Side-chain substitutions in a nanobody against a bacterial UPF0033 protein

The site on this bacterial UPF0033 domain-containing protein posed a mixed chemical problem. Its strands and neighboring helix presented backbone groups, hydrophobic side chains and charges close together, and a binder that covers polar groups must make up for the water it displaces. No binding was measured: both the structures and the outcomes were computed.

Target sequence: MSAIVDATGLSCPQPVILTMNEIKKVGRGEITVLVDTVTSKENVSRAAIAQGWTLKSVEEEGETFRITITKS

Starting nanobody (VHH): EVQLVESGGGLVQPGGSLTLSCAASGFTVSDYGNAWYRQAPGKKRELVAGITFRGHTFYMDSVKGRFTISRDNAKNSVYLQMNSLRAEDTAVYYCATPRKKTPIISAESDYLWGQGTLVTVSS

Predicted starting complex, target first:
């Protein structure tokens, strides 16, 4: 199952909040989170790992980071 | 009345191309995220590609580099350009728009769905 969370243009702490809410909503699967600062990329990644999710990839496209997390 | 109407499906040989169109009426399509789903016979419907309301695109792994989602605000329409088609791309393709303005596109969303358009890739 795939979900996309577009947190671009959002200020701290909104990218983490959106990610955590989606993690709680789906419980498992694959989520891609879009952010546009290094700080949000690091905070989203850390929060996801703390919730038992695996960081599958972090891709940079222009000024956007695409963070893909998974949990079986 | 709000609706989405897909068109552009058909029969195409492997390696060929098709453009699917999704015309929205009753609402402004660019105020929302949009997605293309597909369902092959005997399989679950799967998310193929999406575009967030801010315009960021994403694709399932098997179609990356071959499919492109876009929208044309003047025509209030969403498109899926499908290149290098393969037999496994055969499915009914559905246009979908979340009923809420949301930064999230997921299978769990409450969607407005089109009727679907059949794409058959066969020799």
């Amino acid at each position: 199952m795939s979900a996309i969370v577009d947190a671009t243009g959002l200020s701290c702490p909104q990218p983490v909040i959106l990610t955590m809410n989606e993690i709680k909503k789906v419980g498992r699967g694959e989520i891609t989170v879009l952010v546009d600062t290094v700080t949000s990329k690091e905070n989203v990644s850390r929060a996801a790992i703390a919730q038992g999710w695996t960081l599958k990839s972090v891709e940079e496209e222009g000024e956007t980071f695409r963070i893909t997390i998974t949990k079986s | 009345e709000v609706q989405l109407v897909e068109s552009g499906g058909g029969l195409v040989q492997p390696g060929g191309s098709l453009t699917l169109s999704c015309a929205a009426s009753g609402f402004t399509v660019s105020d929302y995220g949009n997605a293309w789903y597909r369902q092959a016979p005997g399989k679950k419907r799967e998310l193929v590609a999406g575009i967030t309301f801010r315009g960021h695109t994403f694709y399932m792994d098997s179609v990356k580099g071959r499919f492109t989602i876009s929208r044309d605000n003047a025509k209030n329409s969403v498109y899926l350009q499908m290149n290098s088609l393969r037999a496994e791309d055969t499915a009914v393709y559905y246009c979908a728009t979340p009923r809420k303005k949301t930064p999230i596109i997921s299978a769990e969303s409450d969607y407005l769905w089109g009727q679907g358009t059949l794409v058959t890739v066969s020799s």

Residues were numbered sequentially along each chain, not by an antibody scheme. Each step made substitutions in the template, meaning the best binder design up to that point.

1. Valine went in place of Ile104 and arginine in place of Ile105, both in the binder's CDR3 loop. Ile104 had rested against the target's Val5 and Glu22, and Ile105 had shared a backbone hydrogen bond with its Ile4. It would seem that the pair left predicted affinity far lower. No reliable binding arrangement emerged, and this step alone could not separate the two effects.

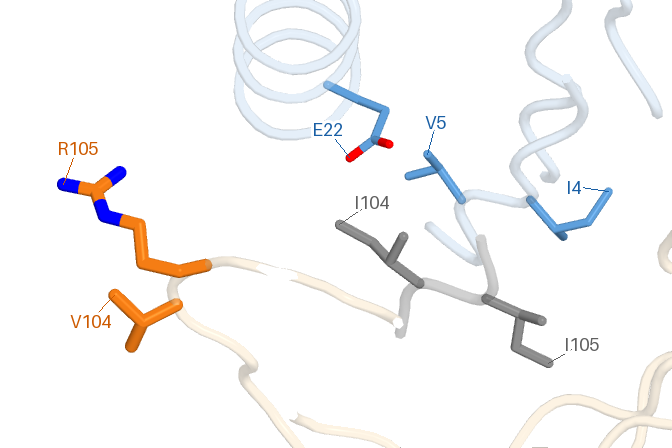
Valine and arginine in place of Ile104 and Ile105, overlaid on the earlier pose, with old side chains gray, new ones orange, and target Ile4, Val5 and Glu22 blue. In every panel, a dashed line is a polar contact in that particular model; some don't hold up in repeat predictions, and the text doesn't count them.

2. Arginine went in place of Ile104, which had touched target Val5 and Glu22. Our model estimated that this greatly diminished binding. The nanobody could not be placed with confidence. Despite the nearby glutamate, a long, charged side chain probably made a poor neighbor for hydrophobic Val5.

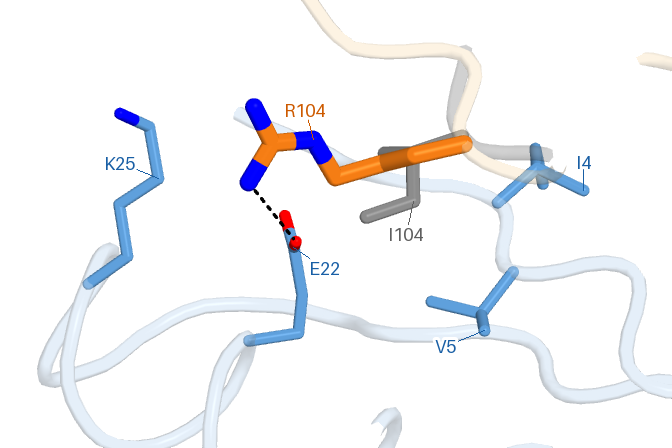
Arginine in place of Ile104, with target Ile4, Val5, Glu22 and Lys25.

3. Leucine went in place of Ser106, a CDR3 residue lying against target Ala3. Predicted affinity after this substitution was reduced. The new contacts were uncertain, but leucine may have been too bulky or too nonpolar for this spot.

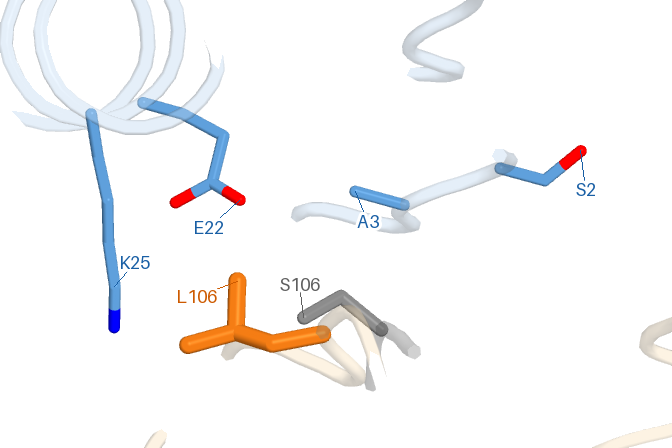
Leucine in place of Ser106, with target Ser2, Ala3, Glu22 and Lys25.

4. A change was made to CDR2: tyrosine in place of His56, which had hydrogen-bonded to target Thr8 and nestled against Thr8, Leu34 and Thr64. The computed outcome for binding was a decline. No dependable pose resulted; the larger ring perhaps could not reproduce histidine's hydrogen-bonding geometry.

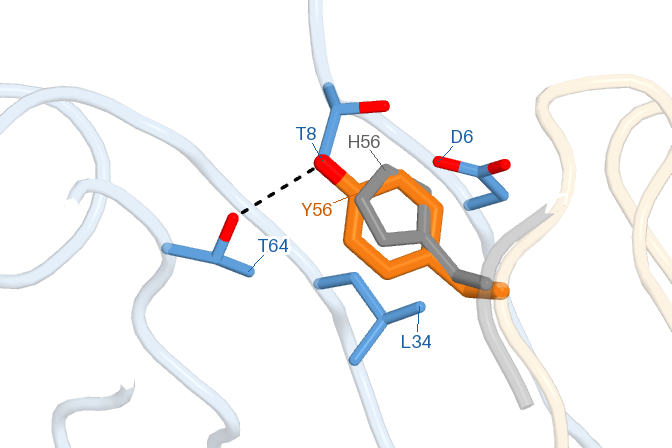
Tyrosine in place of His56, with target Asp6, Thr8, Leu34 and Thr64.

5. Valine alone went in place of Ile104, the neighbor of target Val5 and Glu22. This seemed to leave predicted affinity higher, and the variant became the template. Valine kept both contacts with one carbon fewer, suggesting an easier fit, although binder Asp61 now sat near the like charge of target Glu30. The result pointed to Arg105 as the liability in step 1.

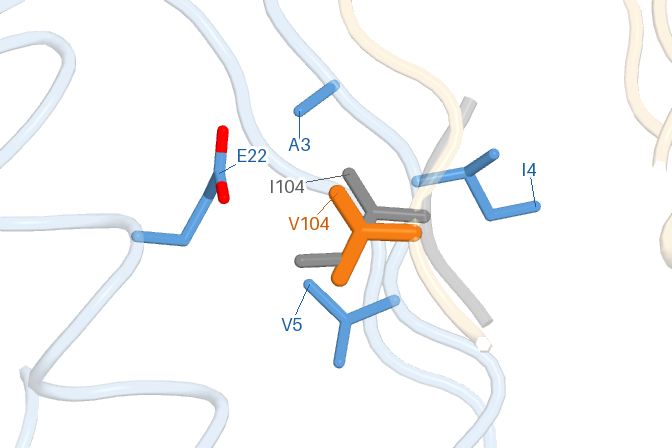
Valine in place of Ile104, with target Ala3, Ile4, Val5 and Glu22.

6. CDR2 received tryptophan in place of Thr57 and aspartate in place of Phe58. The backbone of Thr57 had hydrogen-bonded to target Arg66, while Phe58 had leaned on target Ile4. Our model estimated that the pair boosted binding, and both entered the template. Trp57 kept the backbone bond. Asp58 touched target Met1, Ile4 and Thr32, hydrogen-bonded to Thr32 and formed a salt bridge with Arg66, a plausible source of the gain that this step did not isolate. Binder Ser106 also gained a hydrogen bond to target Glu22.

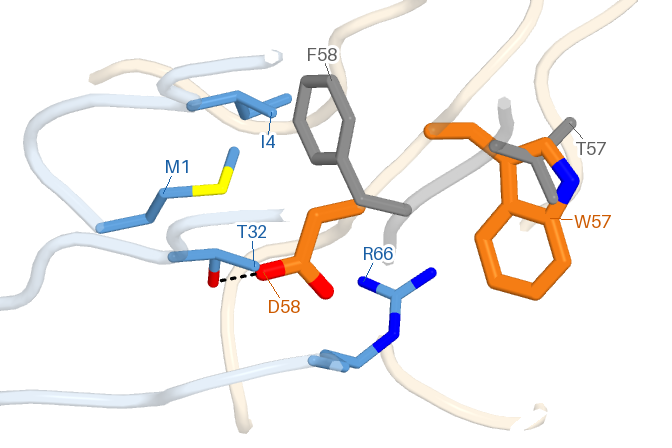
Tryptophan and aspartate in place of Thr57 and Phe58, with target Met1, Ile4, Thr32 and Arg66.

7. Isoleucine went in place of Thr52 in CDR2, and asparagine in place of Ser109 in CDR3. Thr52 had touched and hydrogen-bonded to target Asp6; Ser109 had only grazed target Lys25. Predicted affinity afterward was sharply reduced. Ile52 lay against target Ile4 and Asp6 without the hydrogen bond, and Asn109 found no lasting partner. Binder Arg54 lost its packing against Asp6, and binder His56 its hydrogen bond to it. Depriving that carboxylate of polar partners was a likely cost, though the substitutions were not tested separately.

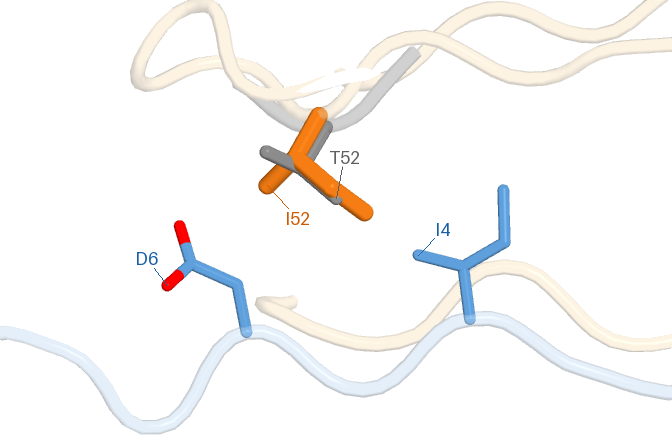
Isoleucine in place of Thr52, with target Ile4 and Asp6.

8. A change was made to CDR3: phenylalanine in place of Ser106, the hydrogen-bond partner of target Glu22. The modelled outcome for binding was a steep decline. The ring touched target Ala3, Glu22 and Lys25, but the hydrogen bond vanished and binder Ile105 lost its packing against target Ile4. As with leucine, nonpolar bulk apparently suited this position poorly.

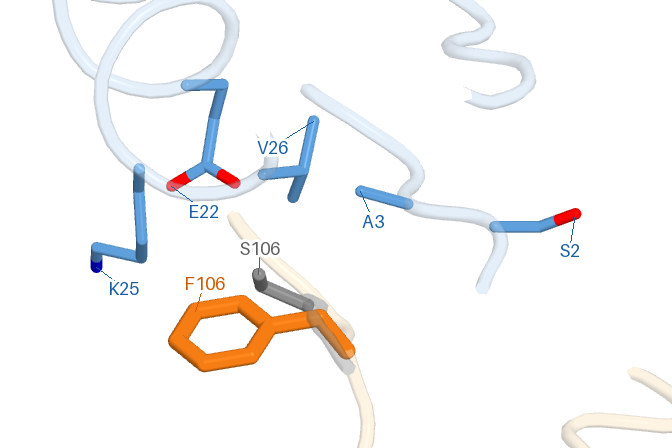
Phenylalanine in place of Ser106, with target Ser2, Ala3, Glu22, Lys25 and Val26.

9. Threonine returned in place of Trp57, whose backbone had bonded to target Arg66. It would seem that this left predicted affinity higher, and threonine was carried forward. The backbone bond persisted, so the contacts did not explain the gain. The new template differed from that of step 5 only by Asp58, which could now be credited with a benefit of its own.

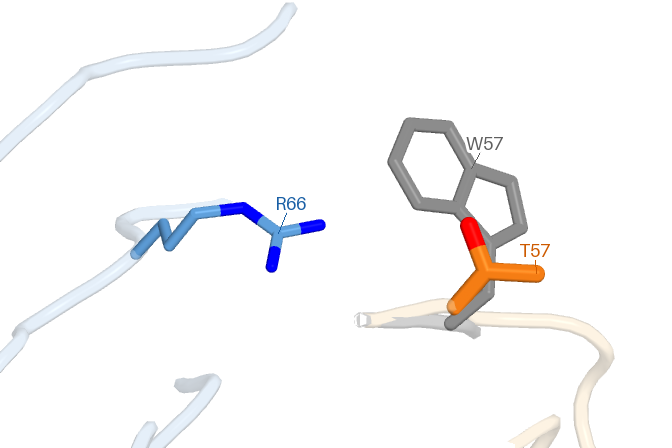
Threonine in place of Trp57, with target Arg66.

10. Isoleucine went in place of Tyr59, which had brushed target Met1 from CDR2, and phenylalanine in place of Val104, which had contacted target Val5 and Glu22. Our model estimated that the pair severely diminished binding. It gave no trustworthy pose. Crowding by the ring at 104 would fit the preference for valine over isoleucine, but Ile59 may have contributed.

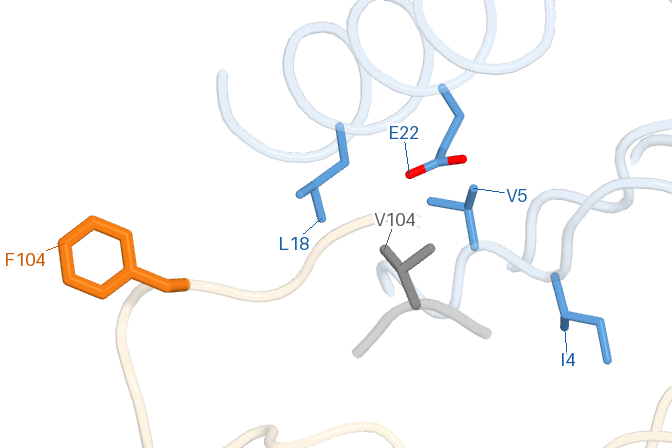
Phenylalanine in place of Val104, overlaid on the earlier pose, with target Ile4, Val5, Leu18 and Glu22.

11. Valine went in place of Pro103, a CDR3 residue that had paired with the backbone of target Asp6 and touched Asp6 and Leu18. Expected affinity after the substitution was greatly reduced. Valine preserved those contacts, yet binder Val104 and Ile105 lost their packing against target Glu22 and Ile4, respectively. Proline's rigid ring may have held its neighbors in position.

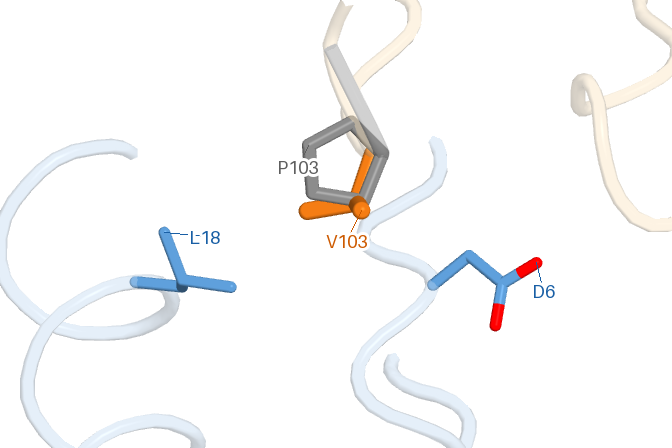
Valine in place of Pro103, with target Asp6 and Leu18.

12. Two changes were made to CDR3: leucine in place of Pro98, which had no consistent target contact, and glycine in place of Glu108, which had lain against Lys25 and Val26 of the target's helix. The predicted outcome for binding was an improvement, and both joined the template. Neither new residue steadily touched the target, leaving the gain unexplained by contacts. Either might have let the loop settle more comfortably.

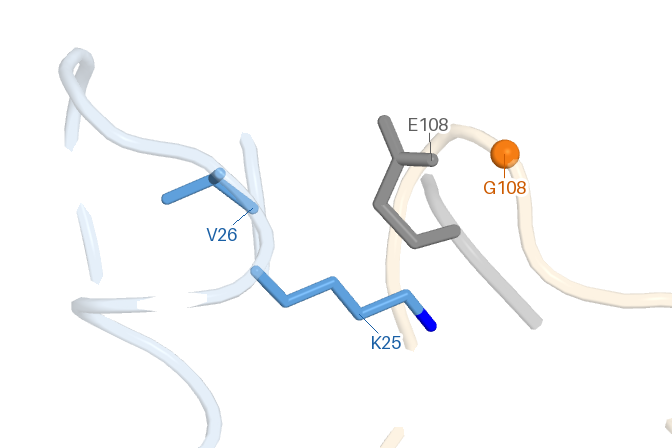
Glycine in place of Glu108, with target Lys25 and Val26.

13. Tyrosine went in place of Asp58 and glycine in place of Ser106. Asp58 had bonded to target Thr32 and Arg66, and Ser106 to target Glu22. The pair seemed to leave predicted affinity much lower. The pose shifted: Tyr58 hydrogen-bonded to target Ser2 and touched Ile4 and Thr32, while Gly106 scarcely reached Ser2 and Ala3. Binder Ala107 lost its backbone bond to target Ser2, and binder Leu47 its contact with target Met1. The new bond probably could not repay the polar interactions lost across both positions.

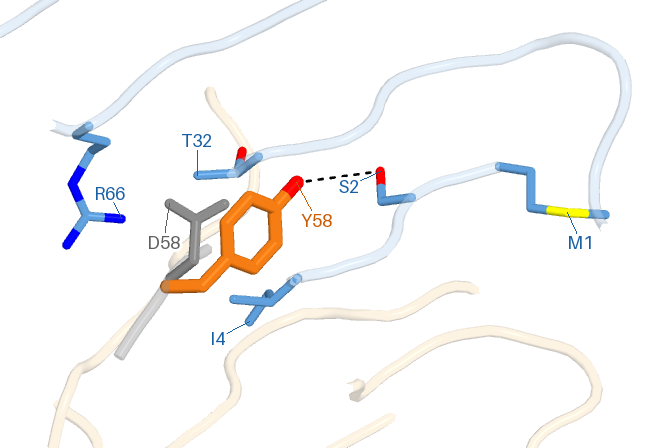
Tyrosine in place of Asp58, with target Met1, Ser2, Ile4, Thr32 and Arg66.

14. Lysine went in place of Thr57, whose backbone had engaged target Arg66. Our model estimated that this did not appreciably change binding, and the template kept threonine. Lysine made the same bond, as tryptophan had, presumably because it required only the main chain.

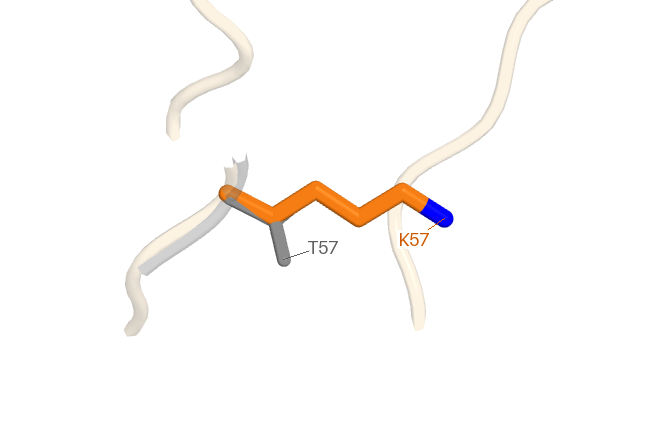
Lysine in place of Thr57, with no target residue near enough to draw.

15. Valine went in place of Gly50, a CDR2 residue just within reach of target Ile4. Predicted affinity afterward was essentially unchanged, so glycine stayed. Val50 met target Met1 and Ile4, and binder Thr52 also reached Ile4, but binder Asp58 lost its contact with that residue. Packing appeared to have been redistributed with little net benefit.

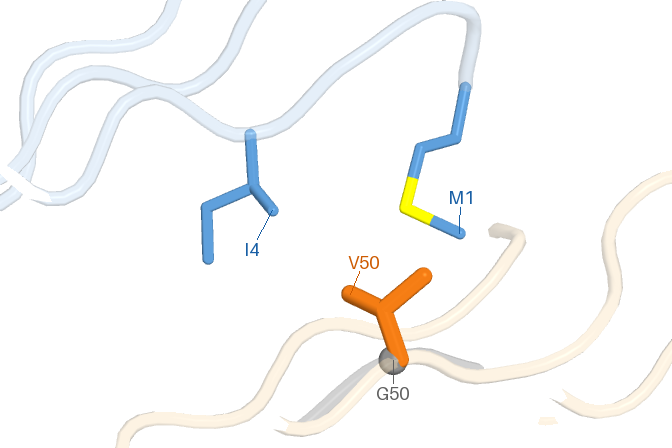
Valine in place of Gly50, with target Met1 and Ile4.

16. Two changes were made to the binder: lysine in place of His56 and tyrosine in place of Pro103. In this template, His56 had hydrogen-bonded to target Asp6 and touched Asp6, Thr8 and Leu34; Pro103 had rested on Asp6 and paired with its backbone. The computed outcome for binding was a decline. Lys56 kept the packing without the hydrogen bond, while Tyr103 kept the backbone bond but lay against target Leu10 and Leu18. Binder Arg54 also lost contact with Asp6, suggesting that the pair loosened the hold on that residue.

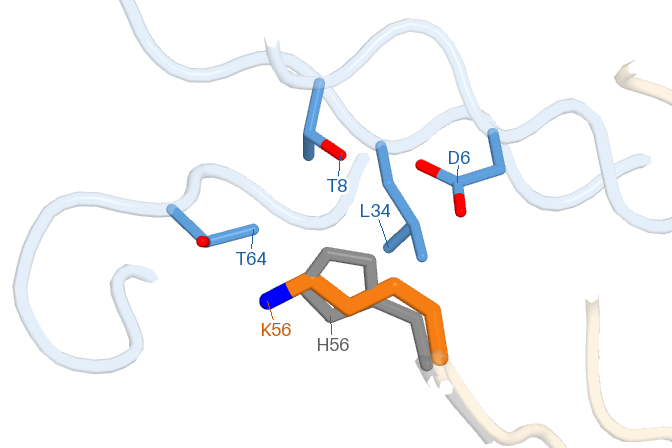
Lysine in place of His56, with target Asp6, Thr8, Leu34 and Thr64.

17. Tyrosines went in place of Pro103 and Ser106, the partners of target Asp6 and Glu22, respectively. It would seem that they left predicted affinity far lower. Tyr103 again kept its backbone bond and reached target Leu10 and Leu18. Tyr106 touched target Ala3 and Lys25 without bonding to Glu22, and binder Ala107 lost its backbone bond to target Ser2. The two rings probably disturbed the loop's alignment, in unknown shares.

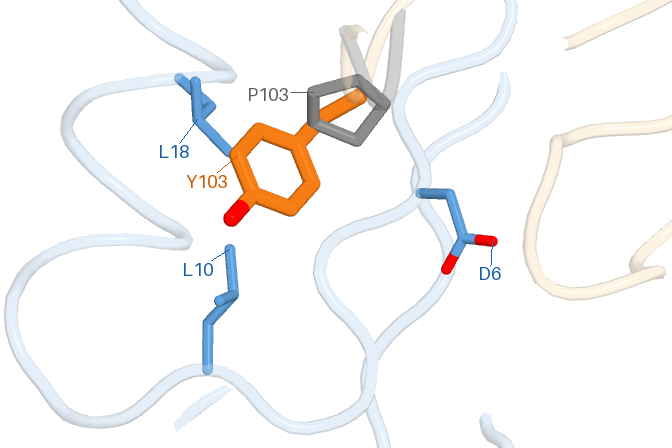
Tyrosine in place of Pro103, with target Asp6, Leu10 and Leu18.

18. Glycine went in place of Val104, which had sat against target Val5. Our model estimated that this greatly diminished binding. No well-defined complex emerged. Removing the side chain likely took away a hydrophobic anchor and made the loop more flexible.

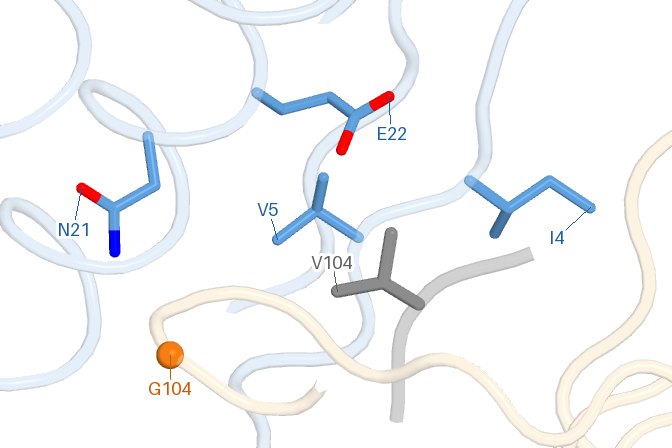
Glycine in place of Val104, overlaid on the earlier pose, with target Ile4, Val5, Asn21 and Glu22.

The best design was the template from step 12, with aspartate in place of Phe58, leucine in place of Pro98, valine in place of Ile104 and glycine in place of Glu108. Its predicted binding ranked far above that of the start, and its interface was modelled with confidence.

Final nanobody: EVQLVESGGGLVQPGGSLTLSCAASGFTVSDYGNAWYRQAPGKKRELVAGITFRGHTDYMDSVKGRFTISRDNAKNSVYLQMNSLRAEDTAVYYCATLRKKTPVISAGSDYLWGQGTLVTVSS

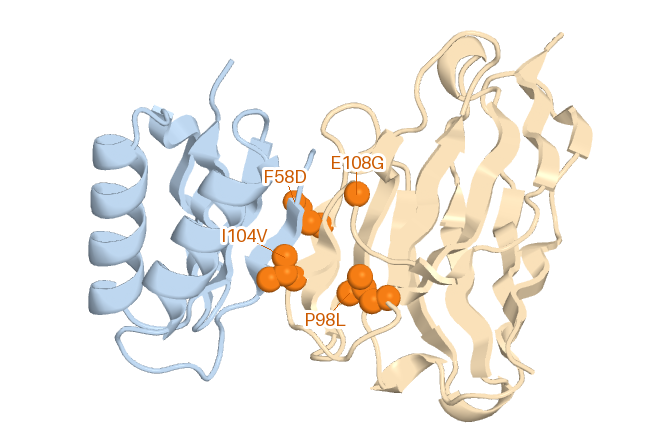
The whole final complex, with the target pale blue, the binder pale orange and side chains differing from the start as orange spheres.

The predictions favored a CDR3 that ran along the target's first strand and the loop leading into it, with backbone hydrogen bonds from binder Pro103, Ile105 and Ala107 to target Asp6, Ile4 and Ser2. They preferred rigid proline at 103, compact hydrophobic valine at 104, isoleucine over arginine at 105, and small polar serine at 106, facing target Glu22. Binder Leu98 and Gly108 were supported only as a pair.

In CDR2, the predictions favored polar partners: Thr52 and His56 for target Asp6, and negatively charged Asp58 for target Thr32 and Arg66. Binder position 57 bonded through its backbone and accepted threonine or lysine, while tryptophan fared less well. The results argued against arginine or glycine at 104, bulky nonpolar residues at 106 and, more broadly, giving up a hydrogen bond or salt bridge for extra packing.